Engineer: The target is a CobE/GbiG C-terminal domain-containing protein from Alphaproteobacteria.

Target sequence: MIAGIGFKSTVTITSFNELFESYIKRYSAFTVATSKEKAINAVFLKFVSTNHLKLVQIEEDAIYNIITPTVSHLSKKFKNVGSFCEAAALAAGGSASKIICERKISSDRLATIAIAETDGD

Starting nanobody, numbered sequentially along the chain: QVQLVESGGGLVQVGGSLRLSCVVSGSISSIYWIGWYRQAPGKRREMVADISSNGRIDYAGSVKGRFTISRDNAKKTSYLQMNNVKPEDTGVYYCRLQGWSLYWGQGTQVTVSS

Predicted starting complex, target first:
């Protein structure tokens, strides 16, 4: 199980803790994926280290060519549109992976998550 | 400055065994995950085995039951015991460390021959 995570620069630890309790624990998705650019954010890195999450950094070009369930009609037209978290989860999971939890957003609207199932790797 | 030095790679016959070592040197405050990733020619780098500071272990399905990862926190070293190796295990094996930052070793070649 892989959690793809997107967030705004104003994200808080509360934003991430909500997604942890609601989705990461529920799906046992203790590998988290995001872009190299997002993976330098200090709040995100503290969240990752505090919860012993395994971090996977995704190249941005690997994200743009992935077909996603929730925003497939717009994702290829715009670099920053929609299902970033779904694309990150699928990129980390590989070609045999599939989305089992579509894009969800924290109640403060600062962070997003999607869960991908990997087929045995 | 943090450095990861892999050793133990080389040529091994199908069904044989090999032990890889990754020694962490330099000043690092925490090692949250340390593990092994591999890249075969023409393929993406993939996780092989990974072990956390709290004792969680992940294996790729293709190596489960054949490979064993361990860590020695006092020596800042990770080991990958490779048993019953197959031709598909051929590739460059990279040590990966997750602390506050991500670090990669330069890699060590493993070649499985018949």
């Amino acid at each position: 199980m892989i959690a793809g995570i997107g967030f705004k620069s104003t994200v808080t630890i509360t934003s991430f803790n909500e997604l942890f309790e609601s989705y990461i624990k529920r799906y046992s998705a203790f590998t988290v994926a995001t872009s190299k650019e997002k993976a330098i954010n200090a709040v995100f890195l503290k969240f990752v280290s505090t919860n012993h999450l395994k971090l996977v950094q995704i190249e941005e070009d690997a994200i743009y060519n992935i077909i996603t369930p929730t925003v497939s009609h717009l994702s290829k037209k715009f670099k920053n549109v929609g299902s970033f978290c779904e694309a990150a989860a699928l990129a980390a999971g590989g070609s045999a992976s599939k989305i089992i939890c579509e894009r969800k957003i924290s109640s403060d609207r600062l962070a997003t998550i999607a869960i991908a199932e990997t087929d045995g790797d | 400055q943090v450095q990861l030095v892999e050793s133990g790679g080389g040529l091994v016959q199908v069904g044989g065994s090999l032990r890889l070592s990754c020694v962490v040197s330099g000043s690092i405050s925490s090692i949250y995950w340390i593990g092994w990733y591999r890249q075969a020619p023409g393929k993406r780098r993939e996780m092989v085995a990974d072990i956390s500071s709290n004792g969680r272990i992940d294996y790729a399905g293709s190596v489960k039951g054949r490979f064993t990862i361990s860590r020695d926190n006092a020596k800042k070293t990770s080991y990958l015991q490779m048993n019953n190796v197959k031709p598909e295990d051929t590739g460059v094996y990279y040590c990966r460390l997750q602390g506050w930052s991500l670090y990669w070793g330069q890699g060590t070649q493993v070649t499985v021959s018949s």

Analyst: All structures and outcomes here are computed predictions, with no experimental confirmation.

Engineer: What does R96Y in the binder's CDR3 do?

Analyst: Predicted binding is greatly reduced. In the parent, the best design so far, Arg96 hydrogen bonds to the backbone of Leu55 in a target strand. With tyrosine, no reliable binding pose emerges. A rigid ring may be unable to replace arginine's long, flexible hydrogen bond donor.

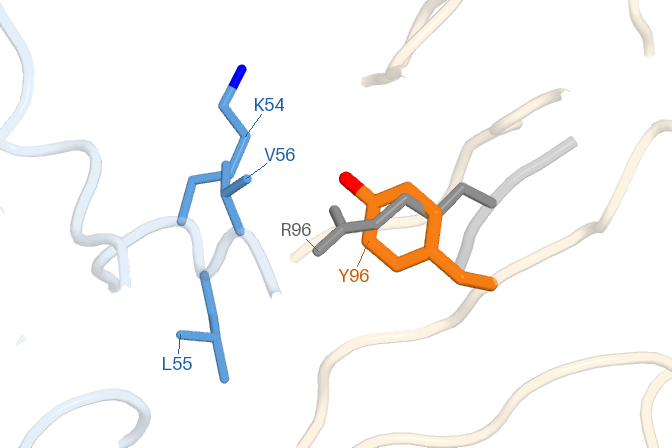
R96Y, with the old side chain gray, the new one orange, and target Lys54, Leu55 and Val56 blue. In every panel, a dashed line is a polar contact in that particular model; the discussion ignores those that don't recur across predictions.

Engineer: And Y32N, in CDR1?

Analyst: It is computed to be strongly unfavorable. Tyr32 rests against Ser49 on a target helix, whereas the asparagine design has no dependable pose. A small polar amide probably offers too little packing surface.

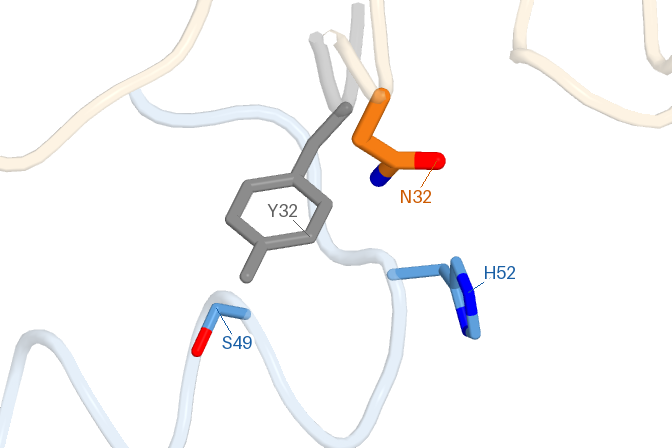
Y32N laid onto the parent's pose, near target Ser49 and His52.

Engineer: What about Y32F together with R96Y?

Analyst: The pair is predicted to bind much more weakly, with its placement uncertain. Phenylalanine keeps the ring that meets target Ser49, but R96Y is already damaging alone, so this says little about Y32F.

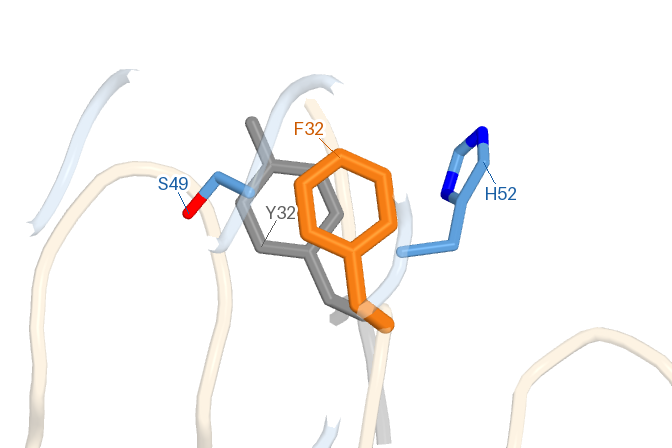
Y32F near target Ser49 and His52.

Engineer: How does L102R in CDR3 fare?

Analyst: Predicted binding is sharply reduced. Leu102 lies against Leu55 and Gln57 on the target strand. Arginine replaces that compact hydrophobic group with a long charged one, which may explain why no convincing complex forms.

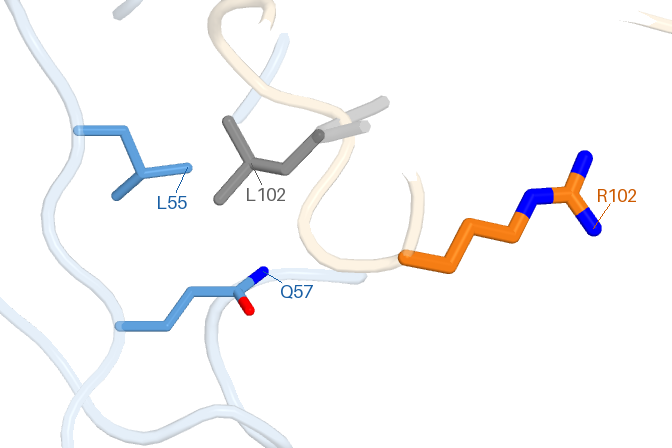
L102R laid onto the parent's pose, near target Leu55 and Gln57.

Engineer: Suppose D50T in CDR2 is combined with L102P.

Analyst: That is computed to be very unfavorable and yields no trustworthy pose. Threonine cannot make Asp50's salt bridge to target Lys54, while proline removes the leucine side chain and constrains the backbone. Either could be responsible.

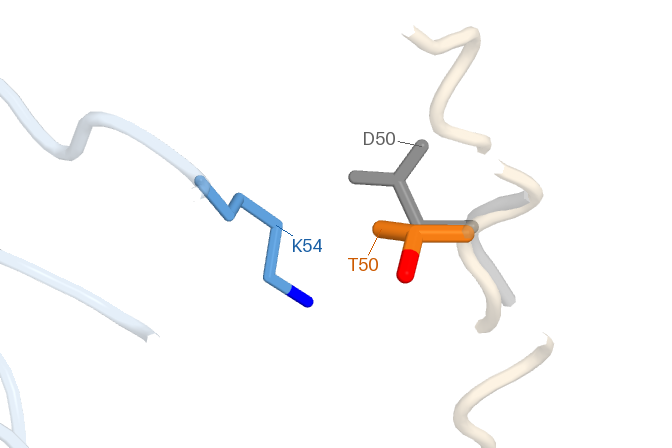
D50T laid onto the parent's pose, near target Lys54.

Engineer: What about D50E with S53D, both in CDR2?

Analyst: Predicted binding is improved, and this design becomes the parent. Glu50 keeps the packing and salt bridge with target Lys54, using a longer side chain. Ser53 only grazes His52 in a target loop, but Asp53 hydrogen bonds to it. Binder Arg56 also gains a hydrogen bond to that histidine's backbone. A carboxylate is a plausible partner for histidine, though neither substitution can be credited separately.

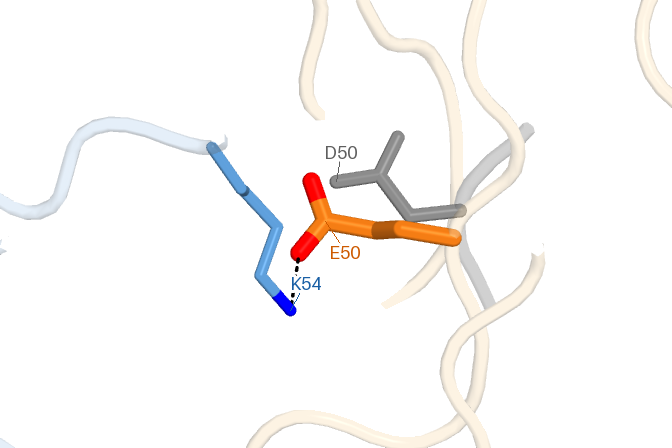
D50E beside target Lys54.

Engineer: On that parent, what do R56F in CDR2 and L102F do?

Analyst: The design is predicted to bind far more weakly, without a credible pose. Arg56 packs against target Phe30 and hydrogen bonds to the backbone of Asn51 and His52, bonds a phenyl ring cannot make. Phe102 also adds bulk where leucine meets target Gln57. The effects cannot be separated.

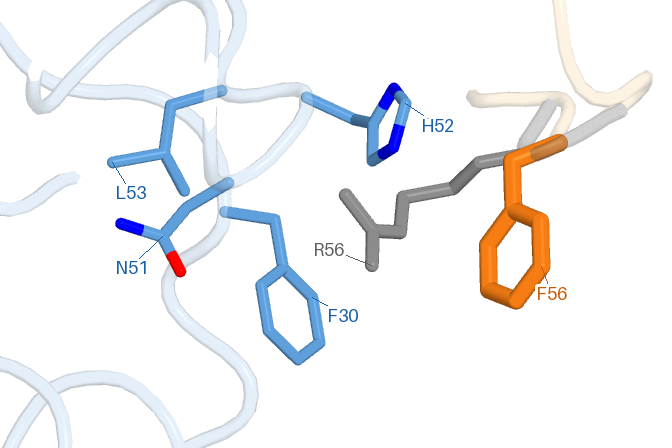
R56F laid onto the parent's pose, near target Phe30, Asn51, His52 and Leu53.

Engineer: And N54Y in CDR2 with W100H in CDR3?

Analyst: Predicted binding is greatly reduced. Tyr54 still contacts target His52, as asparagine does. However, Trp100's packing on the target's helical Leu45 gives way to His100 merely brushing Ser49. Binder Trp33 loses its hydrogen bond to the His52 backbone and its packing on target Leu53, and binder Asp53 loses its bond to His52. Framework Arg44 newly touches target Ala62. This suggests the binder shifts, though either substitution could cause that.

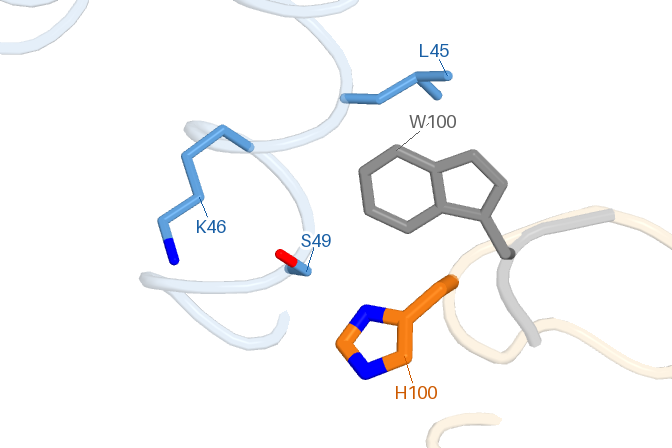
W100H near target Leu45, Lys46 and Ser49.

Engineer: What happens with R96K and W100F?

Analyst: Together they are computed to be strongly unfavorable, and the pose is unresolved. Lysine keeps the charge but may not reproduce Arg96's bond to the target Leu55 backbone. Phenylalanine offers target Leu45 a smaller ring than tryptophan does. Either or both could matter.

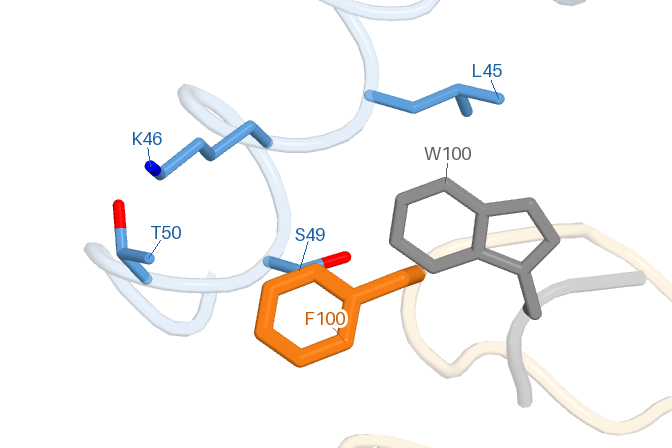
W100F near target Leu45, Lys46, Ser49 and Thr50.

Engineer: What about N54L alone?

Analyst: Much weaker binding is predicted, with no reliable pose. Asn54 packs against target His52. Leucine is similar in size but nonpolar, so the amide may matter, perhaps for the shape of CDR2.

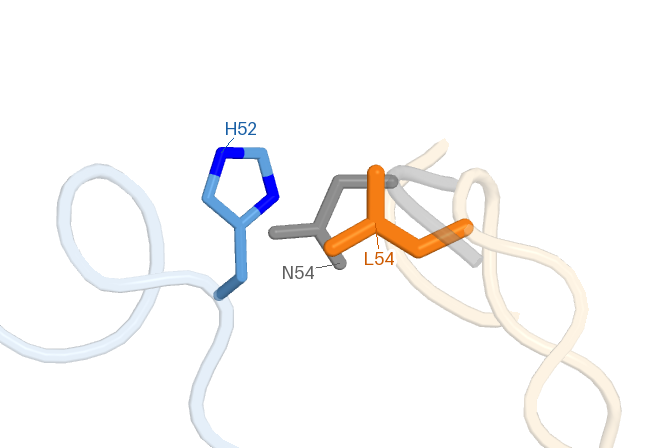
N54L beside target His52.

Engineer: How does Q98E in CDR3 compare?

Analyst: Predicted binding is heavily reduced, and the binder finds no clear position. Gln98 hydrogen bonds to the backbone of target Leu53 and Leu55 and packs against Lys54 and Leu55. Its amide can both donate and accept hydrogen bonds. Glutamate has nearly the same shape but only accepts, which probably suits the strand's backbone poorly.

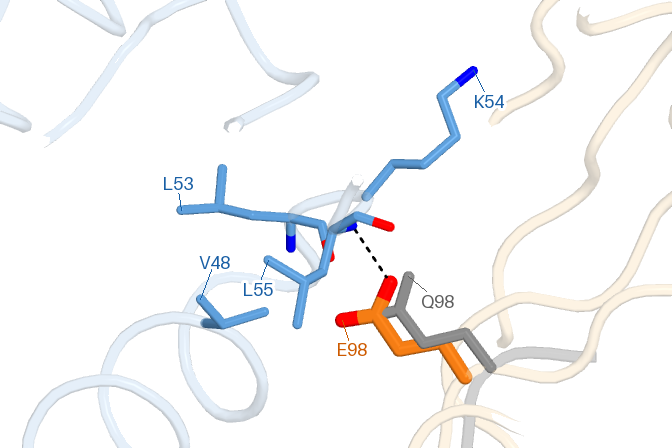
Q98E near target Val48, Leu53, Lys54 and Leu55.

Engineer: And D53Q?

Analyst: It is computed to be highly unfavorable, leaving the pose uncertain. Asp53 hydrogen bonds to target His52. Glutamine is longer and neutral, and the starting serine makes no such bond, so a short carboxylate appears the best fit of these.

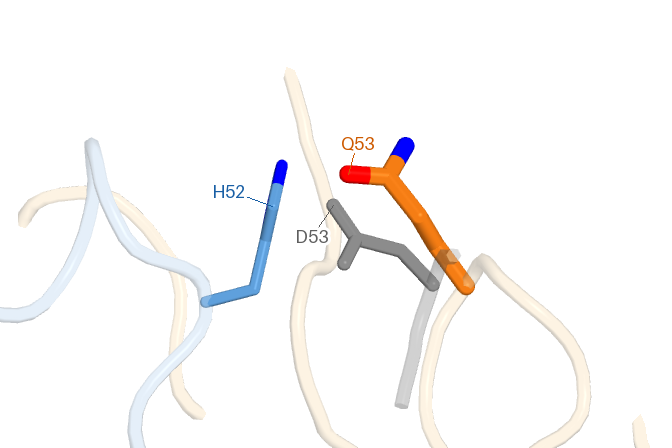
D53Q beside target His52.

Engineer: What if N54Q accompanies R96Y?

Analyst: That design is predicted to bind far more weakly and lacks a dependable pose. Glutamine lengthens the amide next to target His52, but replacing Arg96, which bonds to target Leu55, could account for the whole loss.

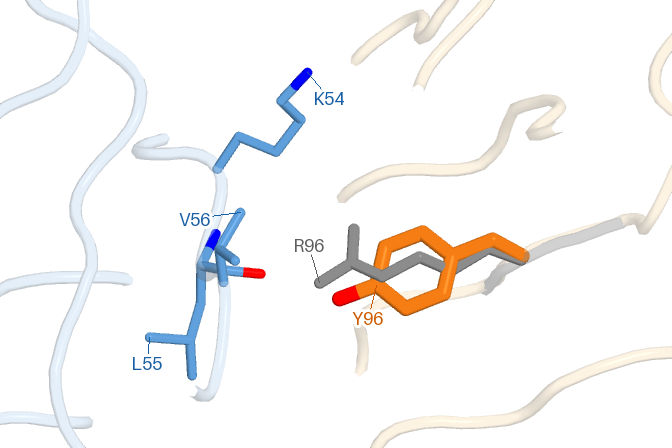
R96Y laid onto the parent's pose, near target Lys54, Leu55 and Val56.

Engineer: Does Y32N behave differently on the current parent?

Analyst: No, predicted binding is again greatly reduced, with no convincing pose. The CDR2 substitutions apparently do not compensate for removing Tyr32's packing on target Ser49.

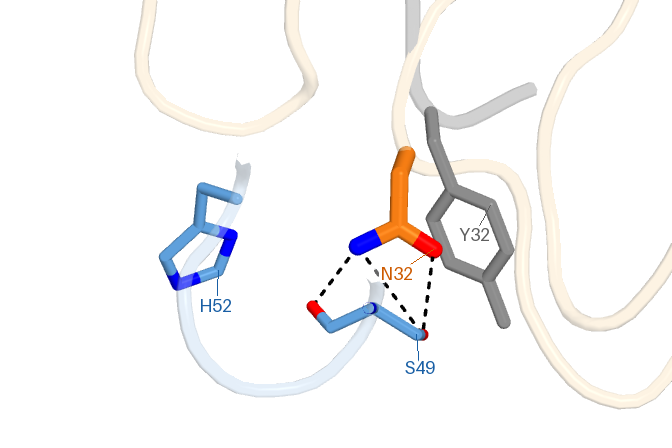
Y32N near target Ser49 and His52.

Engineer: What does L102D do?

Analyst: It is computed to be strongly unfavorable, and no well-defined complex emerges. Leu102 packs against target Gln57 in this parent. Aspartate's charge is opposite to arginine's, so their shared result points to lost hydrophobic packing.

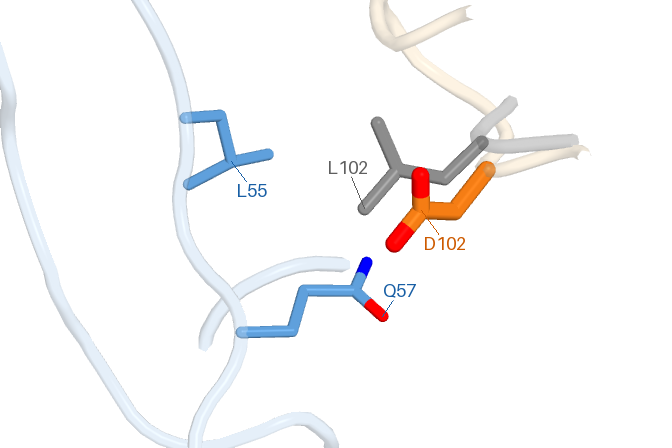
L102D laid onto the parent's pose, near target Leu55 and Gln57.

Engineer: And N54S?

Analyst: Predicted binding is sharply reduced, and the placement is unreliable. Serine is polar but offers less surface to target His52. Taken with leucine, this suggests that both asparagine's size and its polarity matter, although the contacts alone don't explain such sensitivity.

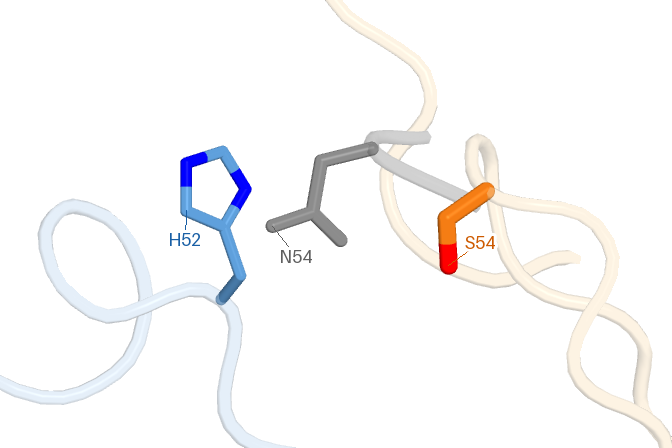
N54S beside target His52.

Engineer: How about L102K?

Analyst: This design is predicted to bind much more weakly, without a settled pose. Despite its hydrocarbon stem, lysine seems no substitute for leucine against target Gln57, in line with the other charged replacements.

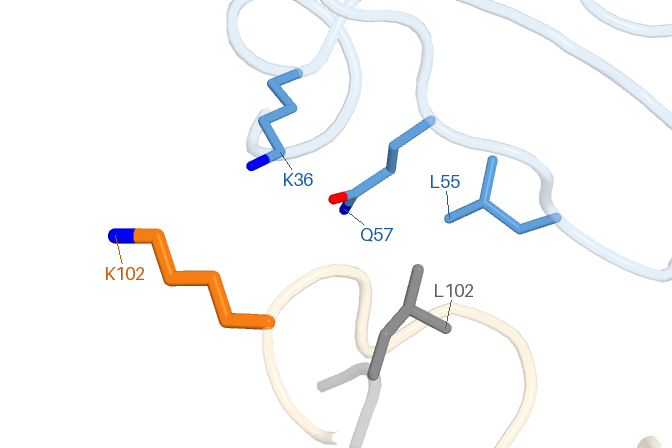
L102K laid onto the parent's pose, near target Lys36, Leu55 and Gln57.

Engineer: What is the effect of Y32L?

Analyst: Predicted binding is improved, making this the new parent. Leu32 packs on target Ser49 just as tyrosine does, so the contacts don't explain the gain. Given the asparagine results, the site plausibly favors nonpolar surface and does not need a ring.

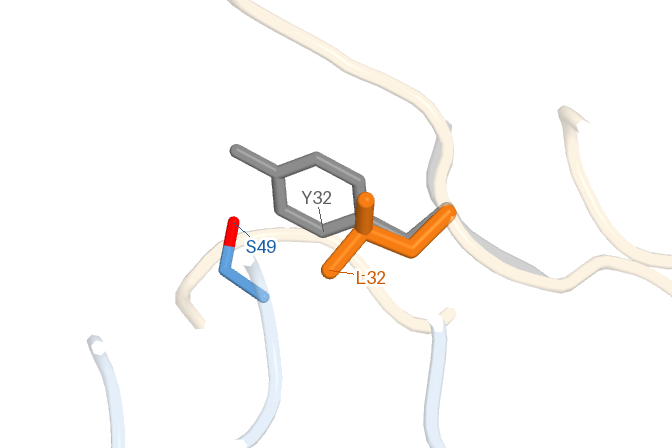
Y32L beside target Ser49.

Engineer: And Q98W with W100Y?

Analyst: The combination is computed to be very unfavorable, with no trustworthy pose. Tryptophan replaces the Gln98 amide that bonds to the target's Leu53 and Leu55 backbone. Tyrosine shrinks the ring that covers target Leu45 and Lys46. Neither can be blamed alone.

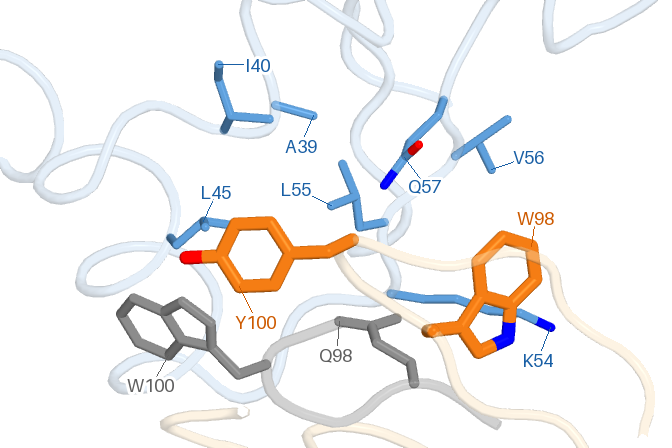
Q98W and W100Y near target Ala39, Ile40, Leu45, Lys54, Leu55, Val56 and Gln57.

Engineer: Which design is best overall?

Analyst: The one carrying Y32L, D50E and S53D. It is predicted to bind much more tightly than the starting nanobody, though its modelled interface is only moderately certain.

Final sequence: QVQLVESGGGLVQVGGSLRLSCVVSGSISSILWIGWYRQAPGKRREMVAEISDNGRIDYAGSVKGRFTISRDNAKKTSYLQMNNVKPEDTGVYYCRLQGWSLYWGQGTQVTVSS

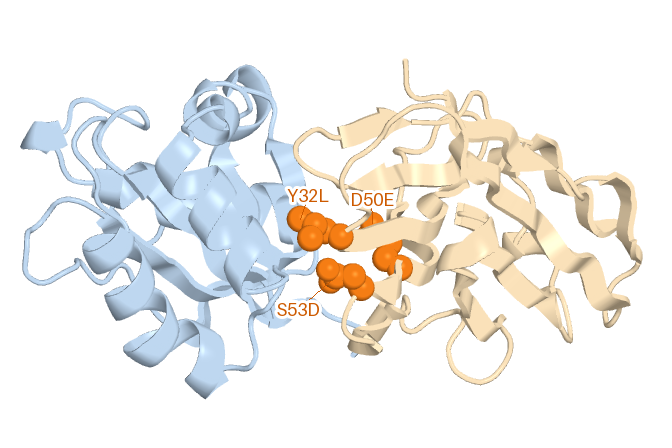
The whole final complex, with the target pale blue, the binder pale orange, and side chains that differ from the start as orange spheres.

Engineer: So what does this target want from a binder?

Analyst: The predictions favor hydrogen bonding to the target backbone from His52 to Leu55, supplied by binder Trp33, Arg96 and Gln98. They favor acidic partners for the target's side chains, with binder Glu50 and Asp58 at Lys54 and Asp53 at His52. Binder Asn54 also sits against His52, and Arg56 against target Phe30. Nonpolar packing completes the interface, with binder Leu32 on target Ser49, Trp100 on Leu45 and Lys46, and Leu102 on Gln57.

In the binder, the predictions argue against charge at 102, asparagine at 32, tyrosine at 96, glutamate at 98, glutamine at 53, and leucine or serine at 54. Keeping Arg56, Trp100 and an acid at 50 looks prudent, though that evidence comes only from paired substitutions. Trp33 and Asp58 are never varied, so their roles rest on modelled contacts alone.